# Exploring a minibinder's interface with a DEAD/DEAH box helicase

The target is a DEAD/DEAH box helicase.

Target sequence: MQKLGIDELTLPQIKAMPEILKGKNCLIIAPTGLGKTEAALLPIFHLFLEGKEGKGISILYITPLRALNRDMLRRTLYWGRELGIKIAVRHGDTPQKERRMQALKPPDMLITTPETLQILLTGKRLRESLKHVKWLIVDEIHELAEDERGAQLAVALERLREIAGNFQRIGLSATIGNPEEVANFLGEGVQIINAMEEKRMEVEVEYPEVKEEDY

Starting minibinder: HPMTPEERAAQRAIDQAIIRAYVRLLQDLFIAQLMPLANYVRGLKALEAAGDEEGMRELRERYARAKAEGEREYARVWRELEEHLREAARR

The predicted pose of the binder on its target:
């Protein structure tokens, strides 16, 4: 029974964690449910805890609204409580009371959508909360980088860089299509970590890994 | 003498199981560093608020030793994984 909400990592994902600790930009490509979110968040939580305080949002997690699910949020918020990292979620459905509380006591990490990020960047007071961002995670980046939506996100991320300075960028993708284009969308010097090859190594289905048997 | 196809498949399964075990151990070791780090940060803040400079120095030294030991263990396990990866590649 997994109590910490952590998926089992693959070899490429475990290899990515030291690179993230060094401050490198990374694109992690792995099938859904293979812990790619945790492979990024754990080293970033480590870096956050080692750093001095930030005033305001230090970690920005961008995801499409449909990718926010109860299990992902429960696992992430659990870590926040255990590590003393204030984590908040903000999107169009976020109640006004919660938005006011976030403004008075900004979180350390904000989980939000591209659309909400764009709104935060248009307000003079609102964008000040983002000036201390040191780590950016873009989940489902293959989806968010497409077409006009991608162009809008790219502009928002450049505006964020103008406000916060250079920050470390981590992309998470469930597809391997055009990884160089997705990496270029994310930033410069992005190291691509392809974990799809590890899935192909396990072709036998009669021995699925069952996490509750690992105890 | 060369291995049969069945023997090669069995060896690959063993190699993969060993690699997965090392990856899980590295994951567990990484996670095991987070709570002590969080407690260290909280402890330093409390000692700073109390003006306890000697306590801060002692905590920093204690944590530095624990951190170094954890880093050595992580590096040792990583080297063992690398050896197994090289051995598997030669087969």
């Amino acid at each position: 029974m997994q109590k910490l909400g952590i998926d089992e990592l693959t070899l490429p994902q475990i290899k990515a964690m030291p690179e993230i600790l060094k401050g490198k930009n990374c694109l992690i490509i792995a099938p859904t449910g293979l812990g790619k979110t945790e492979a990024a968040l754990l080293p970033i939580f480590h870096l956050f805890l080692e750093g001095k305080e930030g005033k305001g949002i230090s970690i920005l997690y961008i995801t499409p609204l449909r990718a926010l699910n109860r299990d992902m949020l429960r696992r992430t918020l659990y870590w926040g409580r255990e590590l003393g990292i204030k984590i908040a979620v903000r999107h169009g459905d976020t109640p006004q009371k919660e938005r006011r509380m976030q403004a008075l006591k900004p979180p350390d990490m904000l989980i939000t959508t591209p659309e909400t990020l764009q709104i935060l960047l248009t307000g003079k007071r609102l964008r000040e909360s983002l000036k201390h961002v040191k780590w950016l995670i873009v989940d489902e980046i293959h989806e968010l980088a497409e077409d006009e939506r991608g162009a809008q996100l790219a502009v928002a991320l450049e505006r964020l860089r103008e406000i916060a300075g250079n920050f470390q960028r981590i992309g998470l993708s469930a597809t391997i299509g055009n990884p160089e284009e997705v990496a270029n969308f994310l930033g410069e010097g992005v190291q691509i970590i392809n974990a799809m090859e590890e899935k192909r190594m396990e072709v036998e289905v009669e021995y699925p890994e069952v996490k509750e048997e690992d105890y | 003498h060369p291995m049969t196809p069945e023997e090669r498949a069995a060896q690959r399964a063993i190699d993969q199981a060993i690699i997965r075990a090392y990856v899980r151990l590295l994951q567990d070791l990484f996670i095991a560093q987070l709570m002590p780090l969080a407690n260290y940060v909280r402890g330093l803040k409390a000692l700073e608020a109390a003006g306890d400079e000697e306590g801060m120095r002692e905590l920093r030294e204690r944590y530095a030793r624990a951190k170094a030991e954890g880093e050595r263990e992580y590096a040792r396990v990583w080297r063992e994984l690398e050896e197994h990866l090289r051995e598997a590649a030669r087969r």

All structures and binding outcomes described here come from computation, and none has been measured.

## The face of the first helix

The reference, meaning the best design so far, begins as the starting minibinder. Round 1 changes its arginine 20 to tyrosine, isoleucine 31 to phenylalanine and leucine 37 to valine. Arg20 forms a salt bridge with target Glu202, Ile31 lies against target Ile6, Leu42 and Trp79, and Leu37 meets target His46, Leu49 and Glu50. The variant is predicted to bind far less tightly than the reference. It cannot be placed reliably, so its contacts are unknown, but lost charge pairing and altered packing could both contribute.

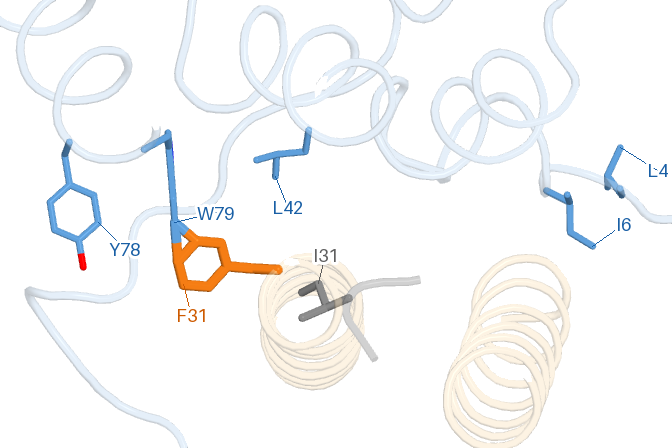
Isoleucine 31 to phenylalanine near target Ile6, Leu42 and Trp79, with the old side chain gray, the new one orange and target residues blue. In every panel, a dashed line is a polar contact in that particular model; the text counts only contacts that most of the models share.

Round 2 takes isoleucine 19 to threonine, arginine 20 to methionine and leucine 34 to alanine. Ile19 grazes target Leu11, Arg20 pairs with target Glu202, and Leu34 nestles among target His46, Trp79 and Leu83. Once these are introduced, the binder becomes much weaker in the prediction. No dependable pose emerges. Alanine may leave a hollow where leucine sat, and methionine cannot form a salt bridge.

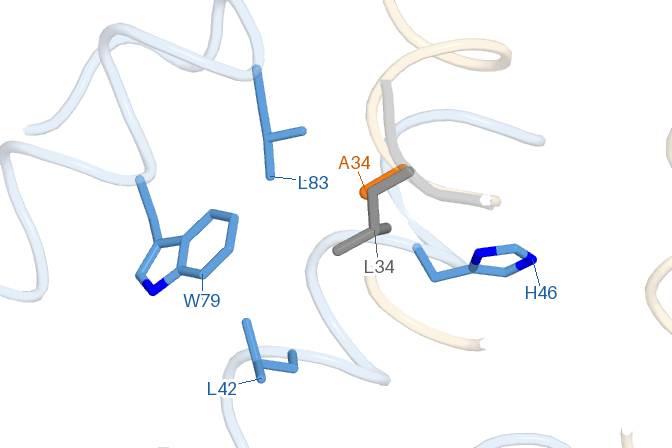
Leucine 34 to alanine, with target Leu42, His46, Trp79 and Leu83.

For round 3, consider isoleucine 31 to serine, leucine 34 to phenylalanine and arginine 42 to lysine. The first two positions flank target Trp79, while Arg42 brushes target Glu82, Leu83 and Gly84. The combination is expected to worsen binding greatly. Its placement is uncertain, but serine gives up nonpolar surface and a rigid ring may not fit leucine's space.

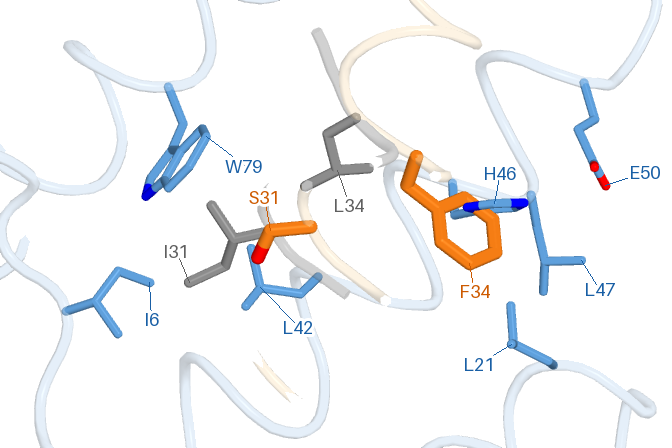
Isoleucine 31 to serine and leucine 34 to phenylalanine, overlaid on the reference pose near target Leu42, His46 and Trp79.

Round 4 changes glutamine 16 to leucine, arginine 20 to glutamate and, in the second helix, tyrosine 74 to arginine. Gln16 has no lasting target contact, Arg20 pairs with target Glu202, and Tyr74 skims target Ile14 and Pro18. The model expects binding to fall sharply. It finds no trustworthy arrangement, though putting a negative charge near target Glu202 is one plausible cost.

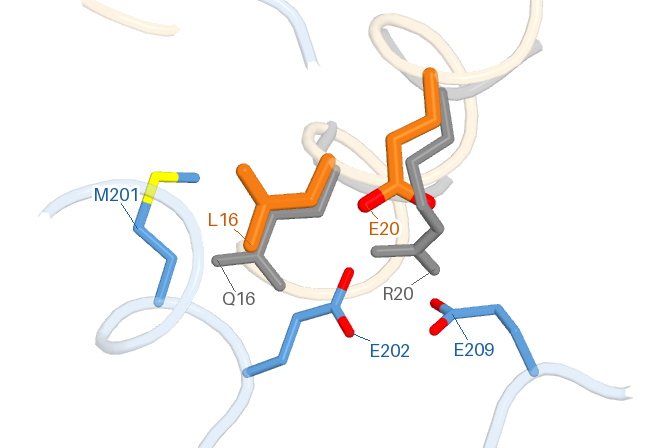
Glutamine 16 to leucine and arginine 20 to glutamate, overlaid on the reference pose near target Met201 and Glu202.

## Contacts across both helices

Round 5 combines glutamine 16 to threonine, leucine 26 to asparagine and leucine 81 to glutamate. Gln16 has no steady partner, Leu26 rests on target Ile14, and Leu81 only just reaches target Leu11. Given these substitutions, the binder is predicted to bind much worse. The complex is poorly defined. Both leucines become polar, which may suit their greasy neighbors badly.

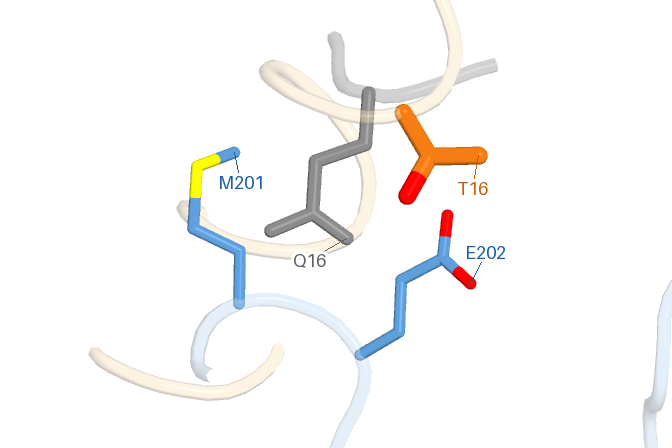
Glutamine 16 to threonine, overlaid on the reference pose near target Met201 and Glu202.

In round 6, the binder carries leucine 34 to isoleucine, lysine 67 to glutamate and leucine 85 to phenylalanine. Leu34 contacts target His46, Trp79 and Leu83, Lys67 forms a salt bridge with target Glu50, and Leu85 covers target Leu11. This variant falls far short of the reference in predicted binding. With no reliable structure, the cause is open: isoleucine branches closer to the backbone than leucine, and Glu67 could repel target Glu50.

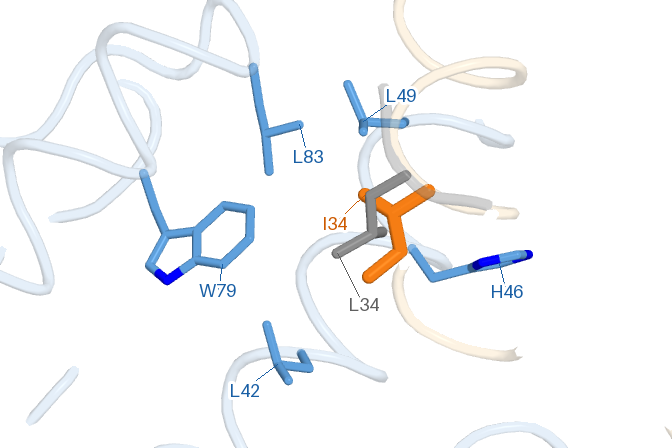
Leucine 34 to isoleucine, overlaid on the reference pose near target His46, Trp79 and Leu83.

Round 7 changes methionine 35 to arginine, leucine 37 to tyrosine and leucine 81 to tryptophan. Met35 leans on target Glu82, Leu37 on target His46, Leu49 and Glu50, and Leu81 lightly on target Leu11. The modelled complex is far less tight than the reference. No convincing pose appears. All three replacements are larger, so crowding might outweigh any attraction between Arg35 and target Glu82.

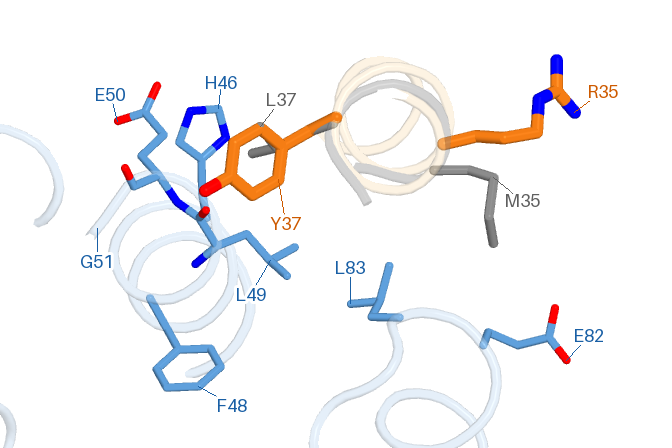
Methionine 35 to arginine and leucine 37 to tyrosine, overlaid on the reference pose near target His46, Leu49, Glu50 and Glu82.

Round 8 brings phenylalanine 30 to aspartate, leucine 34 to isoleucine and leucine 85 to tyrosine. Phe30 sits among target Met17, Leu21, Leu42 and Pro43, with Leu34 a turn away by target Trp79 and Leu85 against target Leu11. With these in place, the computed affinity is much weaker. The binder's position is unresolved, but burying aspartate in Phe30's nonpolar surroundings would probably be costly.

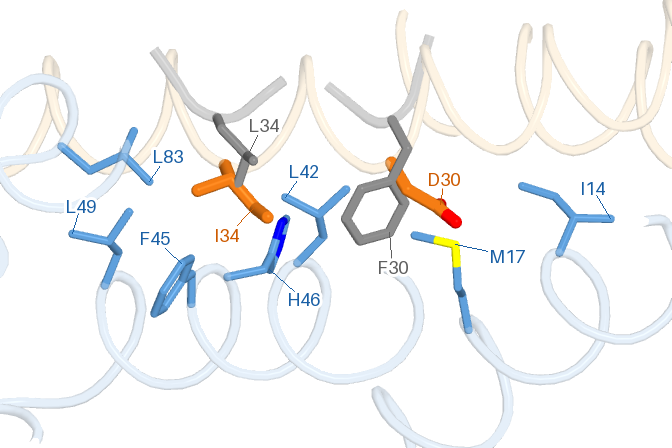
Phenylalanine 30 to aspartate and leucine 34 to isoleucine, overlaid on the reference pose near target Met17, Leu42 and His46.

For round 9, consider arginine 20 to aspartate, arginine 24 to isoleucine and leucine 37 to glutamate. Arg20 pairs with target Glu202, Arg24 has no persistent contact, and Leu37 adjoins target His46, Leu49 and Glu50. The set is predicted to worsen binding severely. It yields no credible pose, perhaps because both new acids fall near target glutamates.

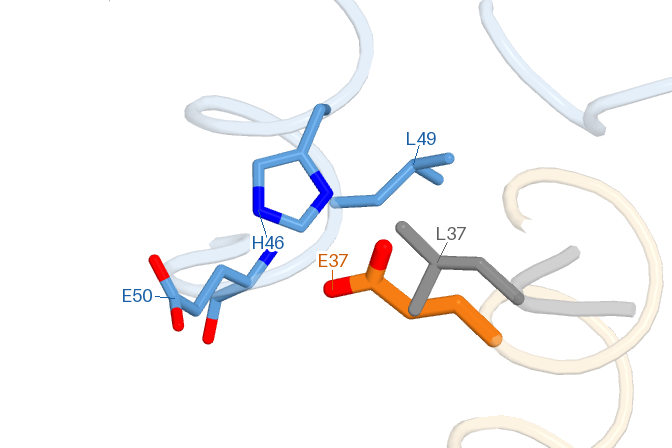
Leucine 37 to glutamate, with target His46, Leu49 and Glu50.

Round 10 changes leucine 37 to asparagine, alanine 38 to lysine and leucine 81 to arginine. Leu37 again starts beside target Leu49, Ala38 tucks against target Leu83, and Leu81 grazes target Leu11. The model expects a steep drop in binding. New contacts cannot be assigned, but all three nonpolar side chains become polar or charged, and lysine may be too long for alanine's place.

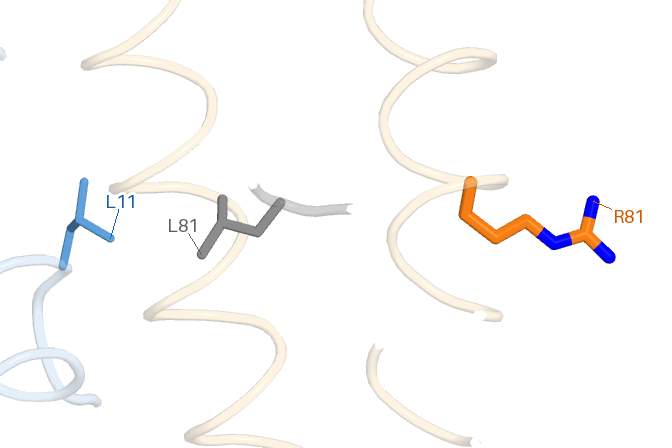
Leucine 81 to arginine, overlaid on the reference pose near target Leu11.

## Around target Leu11, Ile14 and Glu82

Round 11 takes leucine 26 to threonine, methionine 35 to histidine and tryptophan 78 to phenylalanine. Leu26 touches target Ile14, Met35 target Glu82, and Trp78 target Ile14 and Lys15. So altered, the binder will likely bind worse, according to the model. It adopts a different pose, in which Thr26 hydrogen-bonds to target Gln13, His35 stays against target Glu82, and Phe78 keeps target Ile14 but loses Lys15. The new hydrogen bond apparently does not repay the reduced packing.

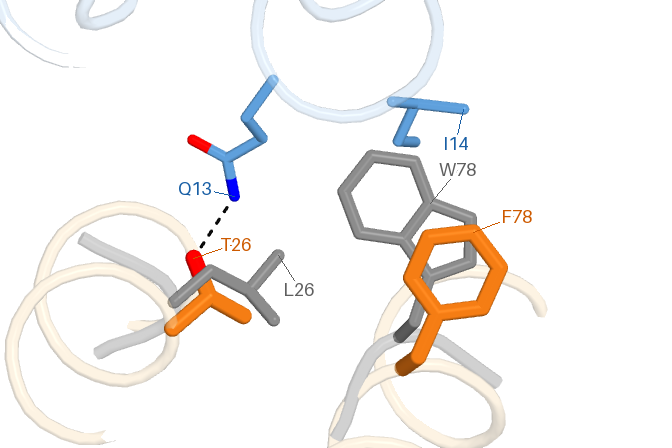
Leucine 26 to threonine and tryptophan 78 to phenylalanine near target Gln13 and Ile14, with the reference overlaid on the new pose.

In round 12, the binder carries arginine 24 to tyrosine, leucine 26 to isoleucine and leucine 85 to phenylalanine. Arg24 has no steady partner, while Leu26 and Leu85 cover target Ile14 and Leu11, respectively. The variant greatly underperforms the reference in predicted binding. The pose shifts: Phe85 keeps target Leu11 and binder Ile19 settles against it, but Tyr24 finds no partner and Ile26 scarcely reaches target Ile14. Binder Gln27 loses its hydrogen bonds to the backbone of target Asp7 and Leu9, along with its packing on Leu9, which may explain much of the decline.

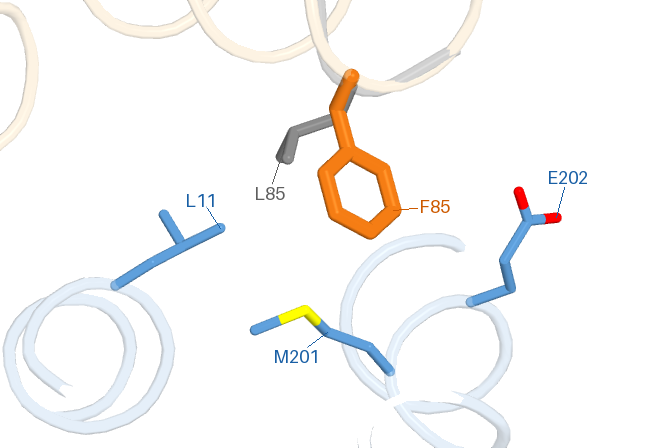
Leucine 85 to phenylalanine near target Leu11, Met201 and Glu202, with the reference overlaid on the new pose.

Round 13 changes leucine 34 to valine, arginine 42 to lysine and lysine 67 to leucine. Leu34 meets target His46, Trp79 and Leu83, Arg42 skims the area around target Glu82, and Lys67 pairs with target Glu50. The complex is predicted to be far less tight than the reference. No firm pose results. Valine may be too short to fill leucine's space, although the other substitutions could share the blame.

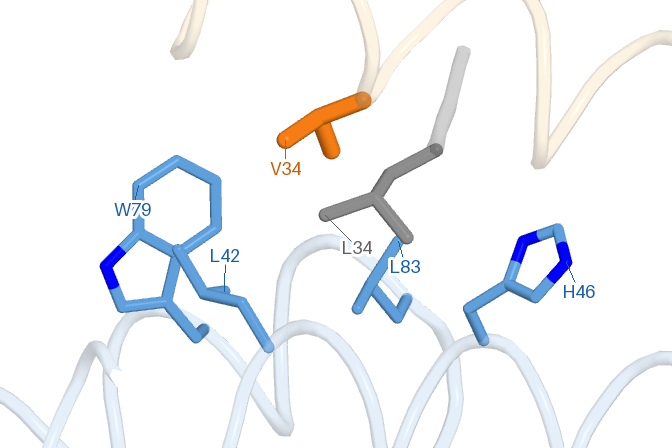
Leucine 34 to valine, with target Leu42, His46, Trp79 and Leu83.

Round 14 combines arginine 24 to glutamine, methionine 35 to phenylalanine and glutamate 71 to aspartate. Of these, only Met35 has a steady contact, with target Glu82. Once they are introduced, the modelled binder becomes much weaker. Gln24 and Asp71 remain unengaged, while in a shifted pose Phe35 reaches target Glu82 and Leu83 and binder Ala38 gains target Leu49. However, binder Gln27 loses its backbone hydrogen bonds and Leu34 leaves target Trp79, losses that probably outweigh the gains.

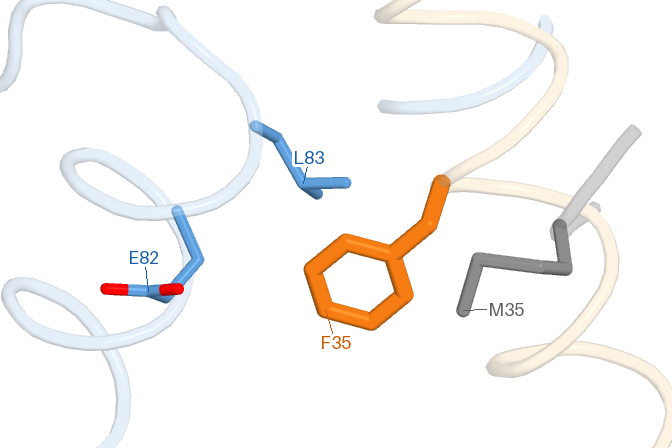
Methionine 35 to phenylalanine, with target Glu82 and Leu83.

For round 15, consider methionine 35 to phenylalanine and glutamate 71 to aspartate again, now with lysine 45 to glutamate. Met35 touches target Glu82, and neither Lys45 nor Glu71 has a lasting partner. This combination is predicted to improve binding, and it becomes the reference. Phe35 spreads across target Trp79, Glu82 and Leu83, and Glu45 forms a salt bridge with target Lys52. Asp71 stays unengaged, and binder Lys67 loses its bridge to target Glu50. The contrast with round 14 suggests that keeping Arg24, adding Glu45, or both makes the difference, so Phe35 cannot take the credit alone.

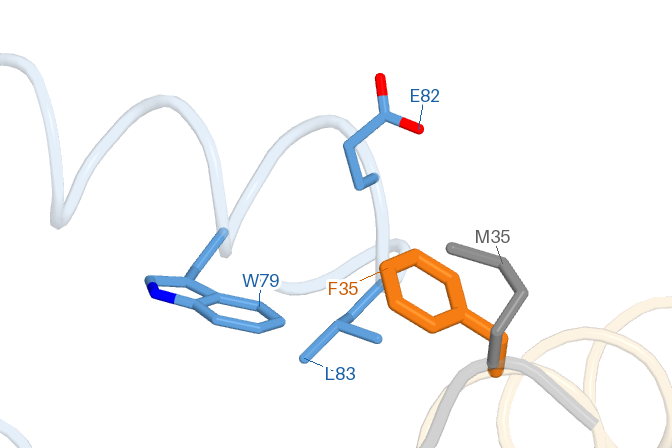
Methionine 35 to phenylalanine, with target Trp79, Glu82 and Leu83.

## Along the length of the first helix

Round 16 adds valine 23 to threonine, proline 36 to arginine and arginine 86 to alanine. Val23 contacts target Leu11 and Ile14, while the other two have no regular target contact. The model expects binding to rise, and this variant becomes the reference. Thr23 keeps only target Ile14, and Arg36 and Ala86 stay unengaged. Binder Gln27 gains target Ile14 and Leu34 gains target Phe45, while Phe30 leaves target His46 and Arg24 loses a salt bridge to target Glu8 present in the previous reference. These exchanges do not clearly explain the gain, though removing a proline may steady the helix.

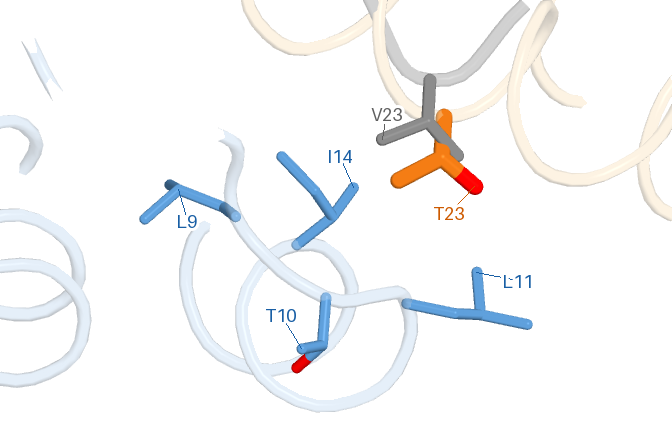
Valine 23 to threonine, with target Leu9, Thr10, Leu11 and Ile14.

Round 17 changes leucine 34 to valine, arginine 42 to leucine and glutamate 45 to proline. Leu34 now lies among target Leu42, Phe45, His46 and Leu83. Binder Arg42 hydrogen-bonds to the backbone of target Glu82 and rests on target Leu83, and Glu45 pairs with target Lys52. With these substitutions, the binder is expected to bind far worse, so the reference stands. The pose is indeterminate. Likely costs include reduced packing, lost polar contacts and a proline disturbing the helix.

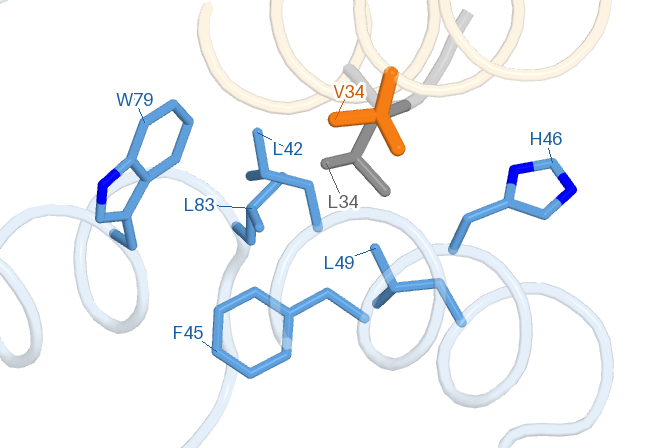
Leucine 34 to valine, with target Leu42, Phe45, His46 and Leu83.

In round 18, the binder carries arginine 20 to tryptophan, leucine 26 to isoleucine and glutamine 27 to arginine. Arg20 now only brushes target Glu8, Leu26 meets target Ile14, and Gln27 hydrogen-bonds to the backbone of target Asp7 and Leu9 while contacting Leu9 and Ile14. This variant underperforms the reference in predicted binding and is set aside. It docks differently, with Trp20 unengaged, Ile26 grazing target Glu82 and Arg27 against target Leu83. Losing Gln27's hydrogen bonds may free the helix to move.

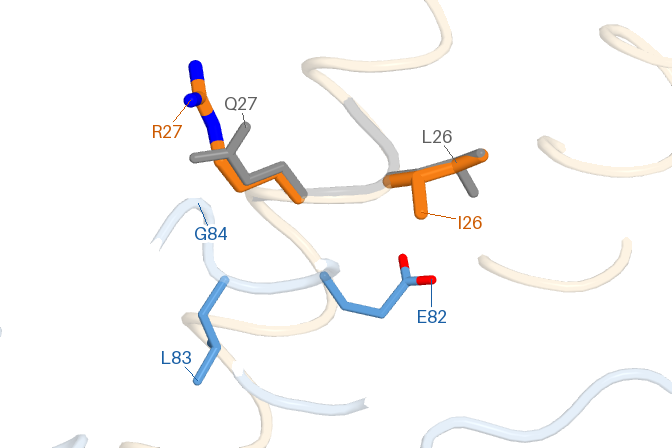
Glutamine 27 to arginine and leucine 26 to isoleucine near target Glu82, Leu83 and Gly84, with the reference overlaid on the new pose.

## The interface as a whole

The best design comes from round 16 and is predicted to bind better than the start, with a confidently modelled interface. It carries Phe35, Glu45 and Asp71 from round 15, plus Thr23, Arg36 and Ala86.

Final minibinder: HPMTPEERAAQRAIDQAIIRAYTRLLQDLFIAQLFRLANYVRGLEALEAAGDEEGMRELRERYARAKAEGDREYARVWRELEEHLAEAARR

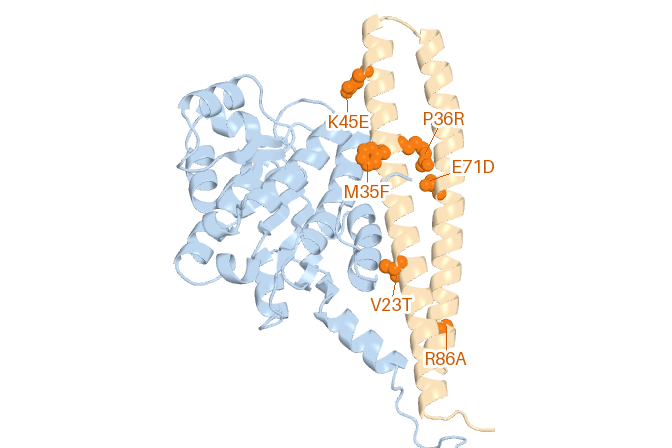
The final complex, with the target pale blue, the binder pale orange and side chains that differ from the start as orange spheres.

The predictions favor a largely nonpolar face on the binder's first helix. Phe30 sits among target Met17, Leu21, Leu42 and Pro43, and Ile31 and Phe35 meet target Trp79. Leucines at 34 and 37 flank target His46, and a small Ala38 fits against target Leu83. Binder Thr23, Leu26 and Trp78 cover target Ile14, while Leu85 covers target Leu11.

Polar contacts border this face: binder Gln27 reaches the backbone of target Asp7 and Leu9, Arg42 reaches the backbone of target Glu82, and Glu45 pairs with target Lys52. The starting salt bridges to target Glu202 and Glu50 are absent from the final design.

The predictions argue against putting charges into the nonpolar face, introducing proline into the first helix or dislodging Gln27. Every variant that replaces Arg20, Arg24, Leu26, Leu34 or Leu37 also fares worse, but substitutions always come in groups, so the case for keeping any single residue remains an inference.